User: What is the target?

Reply: It is an ArsD family arsenic metallochaperone from Finegoldia, possibly just one domain of the protein.

User: And where is the site for this nanobody? Here are the sequences.

Target: MKMMIFENKVDENNLFENEMDNRNSVMLSFFLQKLRTKKIVVDRFKLNKNPEMFEQHGITQRIDDGMKLPITIVDGKIVLSGRYPKSYEILDFLHIDRNIFNQAYVNDKRKF

Starting nanobody: QVQLVESGGGLVQAGASLRLSCAASGSTYVKNLAEMGWYRQAPGKQRELVAAIDSDDGLINYADSVKGRFTISRDRAKNMVYLQMNSLKPEDTAVYYCNFEFVRGGKLYQSWGQGTQVTVSS

Co-folded model of the target and the binder:
């Protein structure tokens, strides 16, 4: 399984602009850290840091045609646009069993 | 800034029930709340997750040892999280800690309560 998420640019000098997008971006990062399988690859690309990847994957054209960031792609198919996926949706998109995730989550939440 | 206060612990017999509550006090960034949960620590052991609930979609995770017996729930309007503990066993004896996770300024912060003692006698 390969997931790609194409995201809006990050302006480190204006973190209050798009505060909800910034929160959701951080939430995604911490949720992905809880996933511990080597067969799942999640690549994240930001508009201001990876513009070449937007071009290579045709995302620039999709945006020009009116599609909104962030855009989520799973195994070459767009599954979501205009918002970040929720934790439940990530499990569904990646076909991760809830019980397997729960065990990985419990083991990873040993905060020491 | 955020202080968490647990309540509902005590001494009970095996098979009994207890309901833990956790209230946030002080400044709280409710829109930035990421996760709420309960952890526990028995003497001589590491702190372990008991249950956690995602703030956005309500995705719940339980430790295997409590599945089917414990239920986590929340009151989003009051910034409260609860743990209903049924069919208590002596091995559930521990200090139970509430945990809230917040996102601020691109970073994840955690707030912990002081803990509430749960003792289950046979």

Reply: The site is mostly helical. One stretch of the target presents Glu19, Arg23, Met27 and Phe30, another runs from Ser87 to Val106, and a loop near the end supplies Lys111 and Phe112. Nothing here comes from an assay: the structures and all effects on binding are a model's predictions. Numbering is sequential along each chain, with no antibody scheme, and each step mutates the working design, the best nanobody so far.

User: What does glycine 58 to isoleucine do?

Reply: It is predicted to be deleterious. Gly58, in CDR2, has no steady contact with the target, yet with isoleucine the complex cannot be modelled with confidence. The loop may need glycine's flexibility or small size. The starting nanobody remains the working design.

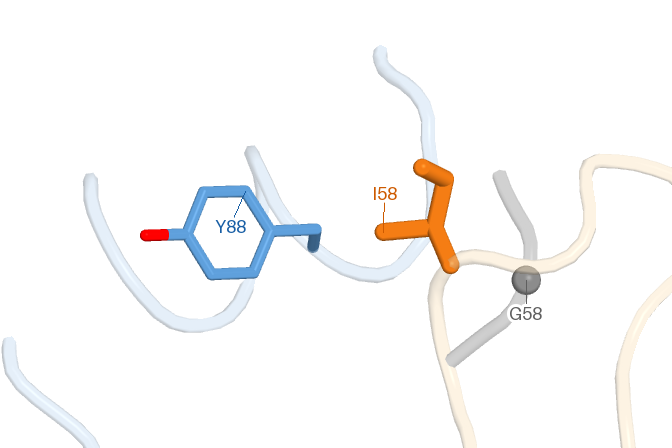
Glycine 58 to isoleucine near target Tyr88, overlaid on the earlier pose, with the old residue gray, the new one orange and the target blue. Each close-up shows one of several predicted models, with close polar atoms joined by dashes; the text follows the consensus of the predictions, so the two can differ.

User: What about glutamine 110 to tryptophan?

Reply: Predicted binding is essentially unchanged. In CDR3, Gln110 rests against target Lys111, whereas tryptophan reaches target Phe30, Lys109 and Phe112 and hydrogen-bonds to the Lys109 backbone. But the nanobody shifts, and its Glu35 loses a hydrogen bond to target Tyr105. Gains and losses seem to cancel, and glutamine stays.

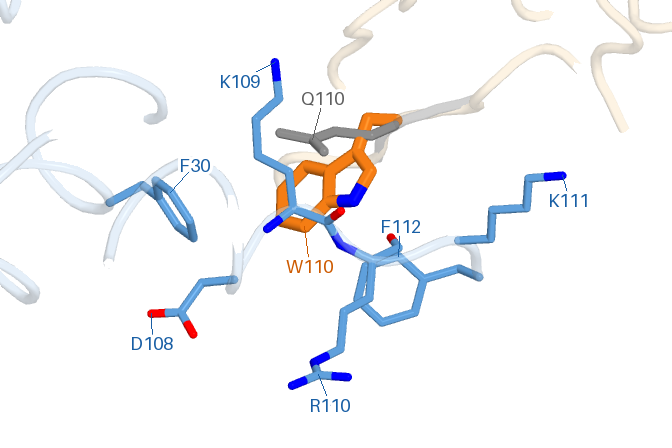
Glutamine 110 to tryptophan among target Phe30, Lys109, Lys111 and Phe112, with the old binder overlaid on the new pose.

User: And alanine 34 to isoleucine?

Reply: Predicted affinity is higher. Ala34, in CDR1, touches only Met27 of the target, while isoleucine also reaches Arg23 and Phe30. The larger hydrophobic side chain probably fills spare room against this helix. Nanobody Asp56 and Glu101 also gain packing, on target Met27 and Phe30 respectively. Ile34 enters the working design.

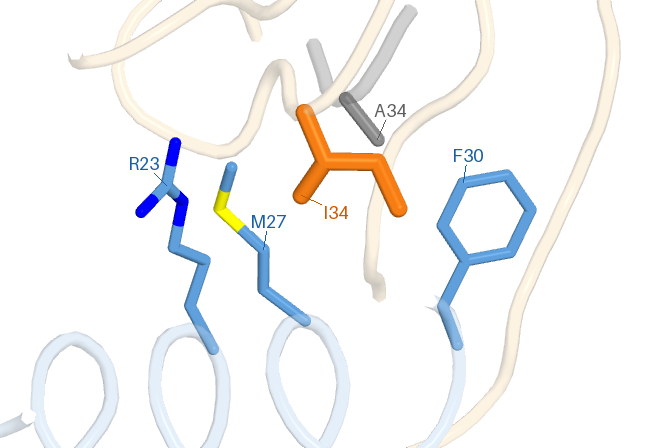
Alanine 34 to isoleucine, with target Arg23, Met27 and Phe30.

User: How does glycine 58 to methionine fare?

Reply: Predicted binding is greatly reduced. The glycine only grazes target Tyr88, and methionine leaves no reliable binding arrangement. Since an unbranched side chain also does poorly, branching alone is unlikely to be the trouble. Gly58 stays.

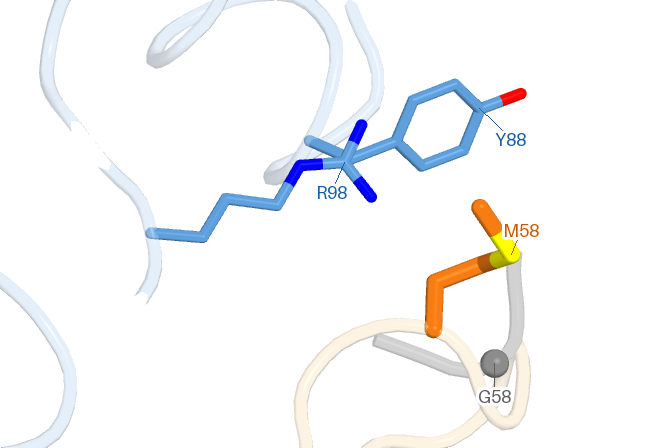
Glycine 58 to methionine, with target Tyr88 and Arg98.

User: What happens with isoleucine 34 to methionine?

Reply: The mutation is predicted to be strongly deleterious. Ile34 lies against target Arg23, Met27 and Phe30, but the methionine variant has no dependable placement. Both residues are hydrophobic, so shape seems to matter, with the compact branch fitting better than a long, flexible chain. Isoleucine is retained.

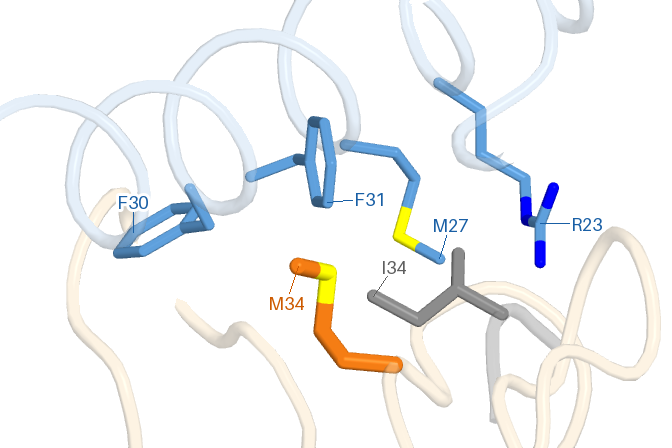
Isoleucine 34 to methionine, with target Arg23, Met27, Phe30 and Phe31.

User: What about glycine 106 to alanine?

Reply: Predicted affinity is lower. This CDR3 glycine just brushes target Val26. Alanine meets target Glu12 instead, in a shifted pose where nanobody Ile34 loses target Arg23 and nanobody Tyr39 loses target Lys111. The contacts gained elsewhere apparently do not compensate, so glycine stays.

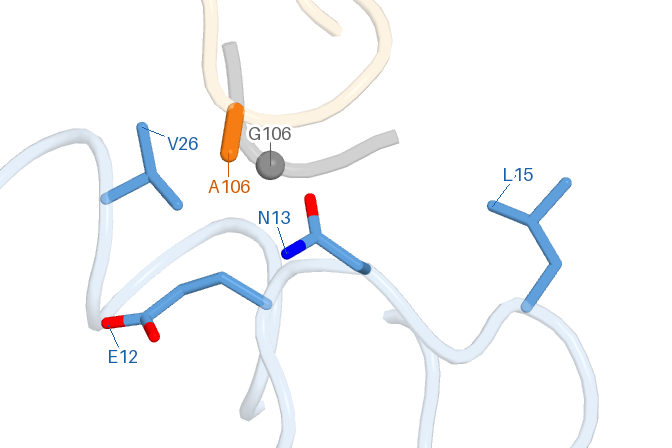
Glycine 106 to alanine, with target Glu12, Asn13, Leu15 and Val26.

User: And isoleucine 60 to threonine?

Reply: This is predicted to be beneficial, and Thr60 joins the working design. The position sits in CDR2 at the edge of the interface: isoleucine skims target Tyr88 and Arg98, and threonine skims Arg98 and Asn102. A smaller, polar residue may suit that rim, but such faint contacts do not explain the gain.

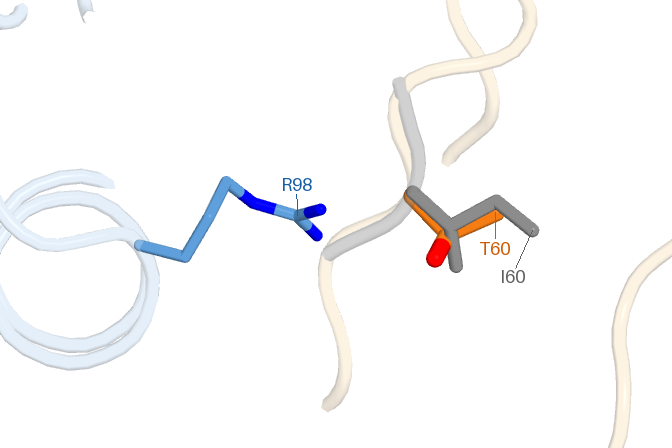
Isoleucine 60 to threonine, with target Arg98.

User: What does glutamate 101 to leucine do?

Reply: Predicted affinity is much lower. Glu101, in CDR3, packs against target Phe30 and forms a salt bridge with target Lys111. Leucine could offer packing but no charge, and the resulting complex is too uncertain to describe. The salt bridge probably matters, and glutamate is kept.

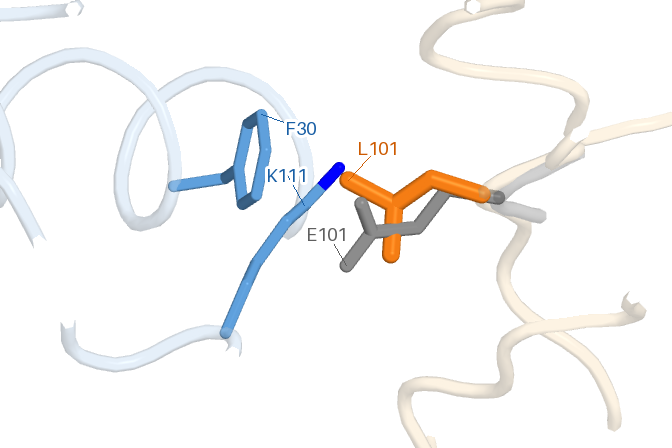
Glutamate 101 to leucine, overlaid on the earlier pose, with target Phe30 and Lys111.

User: How about aspartate 57 to valine?

Reply: Predicted binding is sharply reduced. Asp57, in CDR2, nestles against target Lys86 and Tyr88 and hydrogen-bonds to the backbone of Ser87 and Tyr88. Acidic side chains often cap the start of a helix this way. Valine's side chain cannot, which may be why no convincing pose emerges. Aspartate stays.

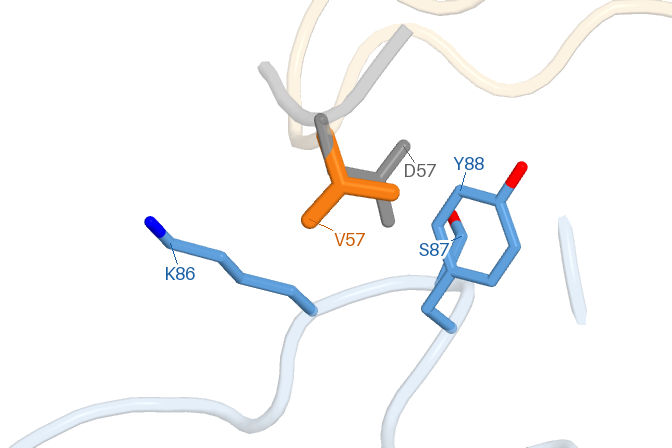
Aspartate 57 to valine, overlaid on the earlier pose, with target Lys86, Ser87 and Tyr88.

User: And leucine 59 to arginine?

Reply: It is predicted to be highly deleterious. Leu59, in CDR2, sits among target Phe31, Tyr88, Leu91, Arg98 and Phe101, a largely hydrophobic pocket. With arginine, the model cannot place the nanobody confidently. A long, charged side chain likely fits badly there, especially beside another arginine, and leucine is retained.

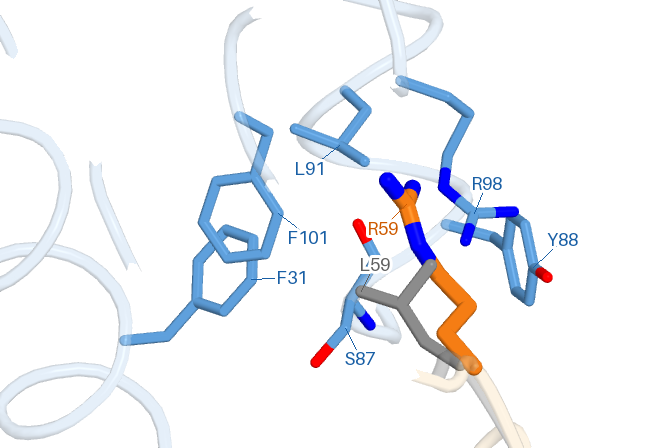
Leucine 59 to arginine, overlaid on the earlier pose, with target Phe31, Tyr88, Leu91, Arg98 and Phe101.

User: What about leucine 108 to valine?

Reply: The mutation is predicted to be neutral. Either residue at this CDR3 position leans on target Phe30, so a shorter hydrophobic side chain seems sufficient, even though nanobody Ile34 and Tyr39 each lose a contact. The working design keeps leucine.

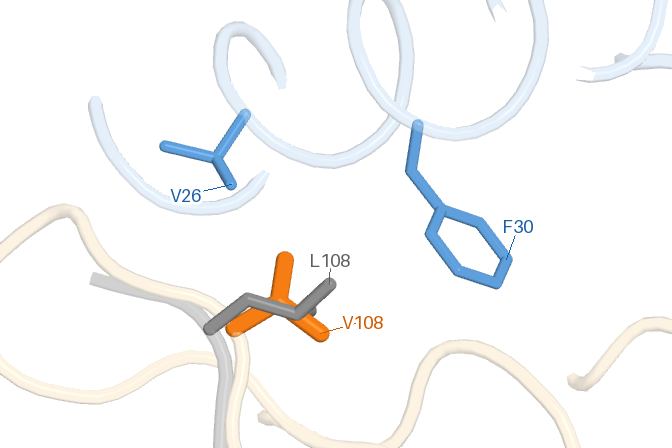
Leucine 108 to valine, with target Val26 and Phe30.

User: What happens with asparagine 32 to glutamate?

Reply: Predicted binding is improved, so Glu32 is carried forward. The contacts do not account for this. Asn32, in CDR1, hydrogen-bonds to target Glu19, whereas glutamate puts a like charge near it, and nanobody Ile34 and Glu35 lose their packing on target Phe30. Target Arg23 is nearby and might offset the repulsion, but that is conjecture.

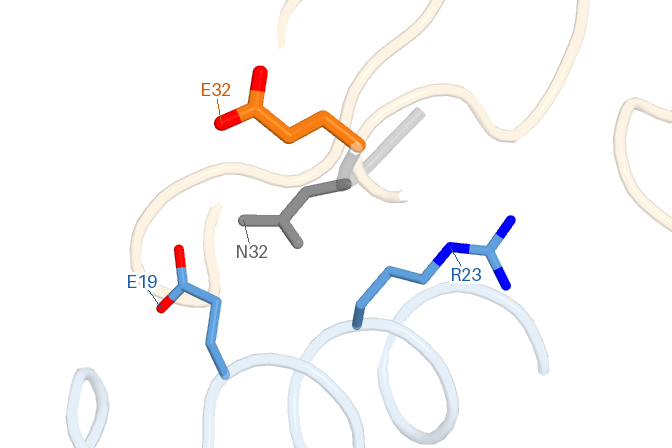
Asparagine 32 to glutamate, with target Glu19 and Arg23.

User: And leucine 33 to serine?

Reply: Predicted affinity is far lower. Both residues make the same backbone hydrogen bond from CDR1 to target Arg23. Farther off, however, nanobody Glu35 loses its salt bridge and Tyr39 its hydrogen bond to target Lys111. Leucine may support the loop's shape from within, and it stays.

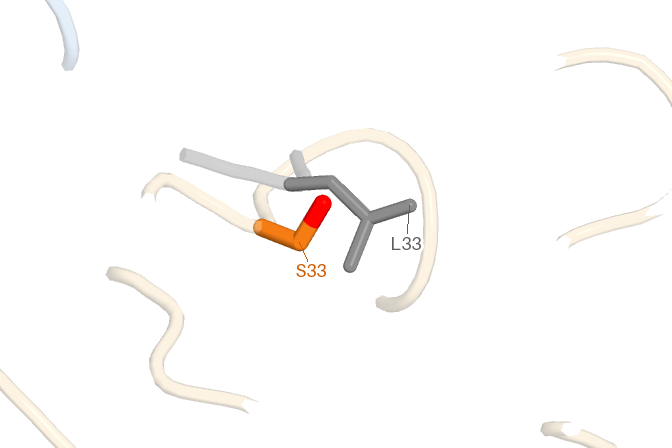
Leucine 33 to serine, with no target residue close enough to draw.

User: What does glycine 58 to isoleucine do in the current working design?

Reply: Here it is predicted to be strongly deleterious. Glycine makes only glancing contact with target Tyr88, and isoleucine again yields no trustworthy complex. The mutations adopted since have apparently not made room for bulk here, so Gly58 remains.

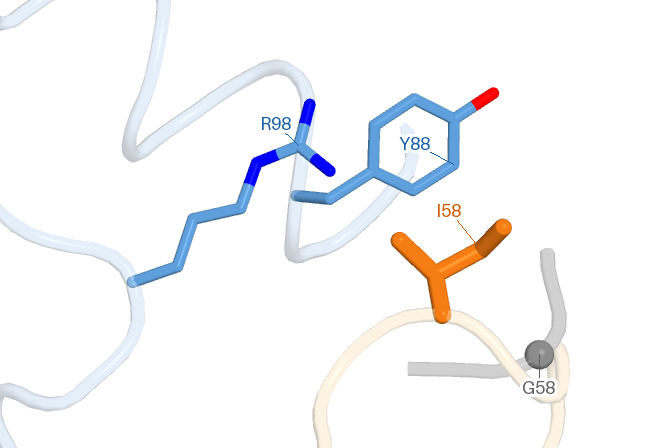
Glycine 58 to isoleucine, with target Tyr88 and Arg98.

User: How about methionine 36 to valine?

Reply: Predicted binding is heavily reduced, although neither residue at this CDR1 position steadily touches the target. Nanobody Glu35 and Tyr39 let go of target Lys111, while Glu35 and Glu101 pair with target Lys109 instead. Methionine probably packs inside the nanobody and helps position its neighbors. It is kept.

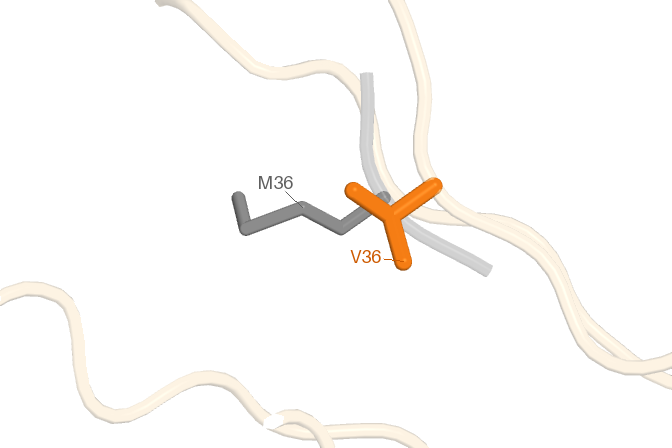
Methionine 36 to valine, with no target residue near enough to show.

User: And leucine 59 to isoleucine?

Reply: Predicted affinity is much lower. Leucine contacts target Ser87, Tyr88, Leu91, Arg98 and Phe101, while its isomer gives no credible pose. Taken with the arginine result, this suggests that the pocket selects for leucine's shape as well as its hydrophobicity. Leu59 stays.

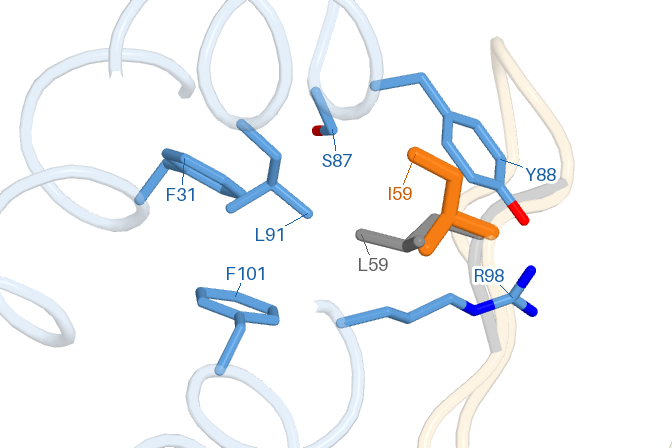
Leucine 59 to isoleucine, overlaid on the earlier pose, with target Ser87, Tyr88, Leu91, Arg98 and Phe101.

User: What about lysine 107 to arginine?

Reply: The mutation is predicted to be highly deleterious, and lysine stays. Neither side chain at this CDR3 position holds a steady target contact, and the visible loss is nanobody Lys31's packing on target Met20. That hardly explains so large an effect.

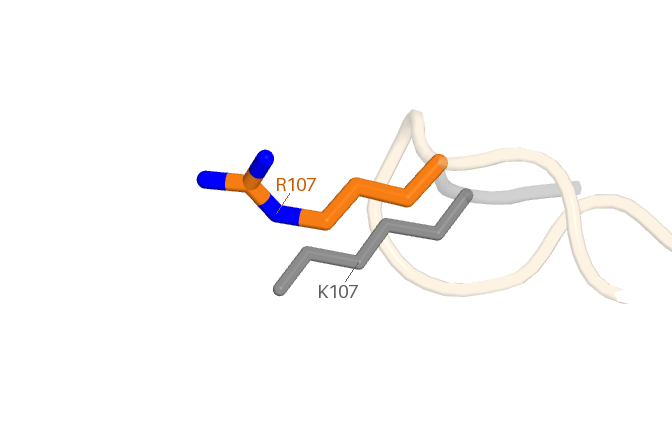
Lysine 107 to arginine, with no target residue close enough to draw.

User: What does glutamate 101 to lysine do?

Reply: Predicted binding is greatly reduced. Glu101 forms salt bridges with target Arg110 and Lys111, whereas lysine merely rests on target Phe30. The pose shifts, and nanobody Glu35 loses its hold on target Tyr105 and Lys111. As with leucine, giving up the negative charge beside this basic loop is the likely cost. Glutamate remains.

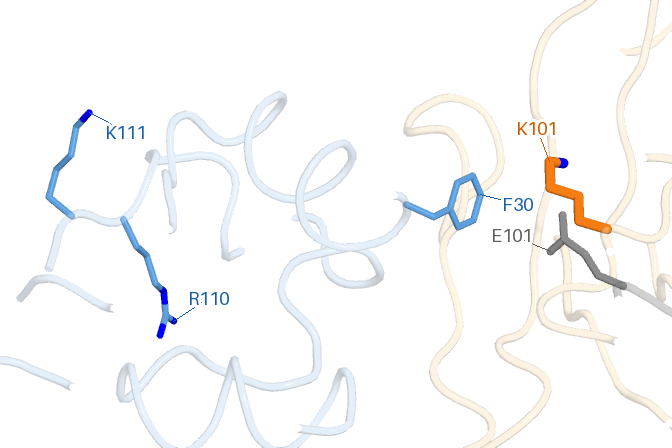
Glutamate 101 to lysine, with target Phe30, Arg110 and Lys111.

User: And arginine 104 to tyrosine?

Reply: Predicted affinity is far lower. Arg104, in CDR3, only brushes target Glu19, and the tyrosine variant cannot be positioned reliably. Lost electrostatic attraction may contribute, but so slight a contact leaves the cause unclear. Arginine is kept.

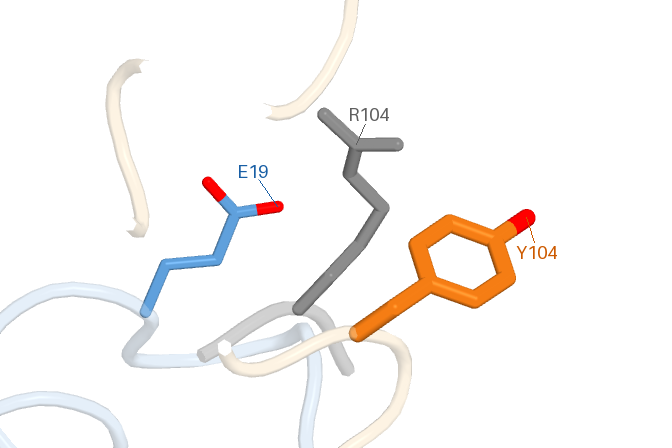
Arginine 104 to tyrosine, overlaid with target Glu19 in the earlier pose.

User: Which design comes out best overall?

Reply: The one combining alanine 34 to isoleucine, isoleucine 60 to threonine and asparagine 32 to glutamate. Its predicted affinity is much higher than the starting nanobody's, though the modelled interface is only moderately confident.

Final nanobody: QVQLVESGGGLVQAGASLRLSCAASGSTYVKELIEMGWYRQAPGKQRELVAAIDSDDGLTNYADSVKGRFTISRDRAKNMVYLQMNSLKPEDTAVYYCNFEFVRGGKLYQSWGQGTQVTVSS

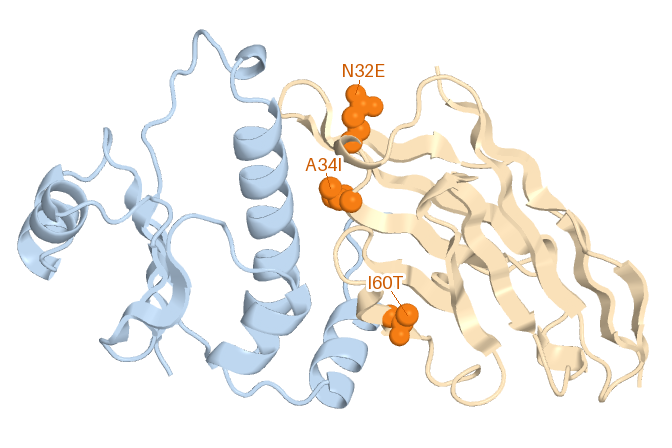
The whole final complex, with the target pale blue, the binder pale orange and the side chains that differ from the start as orange spheres.

User: So what does this target want from a binder?

Reply: The predictions favor closely fitted hydrophobic side chains at two places: nanobody Ile34 against target Arg23 and Met27, and nanobody Leu59 in the pocket around target Tyr88, Leu91 and Phe101. Nanobody position 108, beside target Phe30, is more forgiving and takes leucine or valine.

They also favor well-placed acids. Nanobody Asp57 hydrogen-bonds to the backbone of target Ser87 and Tyr88, while nanobody Glu101 pairs with target Arg110 and Lys111, supported at Lys111 by nanobody Glu35 and Tyr39. Glu32 and Thr60 are preferred in the nanobody too, for reasons the contacts leave open.

The predictions argue against removing or reversing the charge at nanobody position 101, putting valine at 57, reshaping Ile34 or Leu59, and enlarging Gly58 or Gly106. They also favor leaving nanobody Leu33, Met36, Arg104 and Lys107 in place, even though those side chains make little or no contact with the target.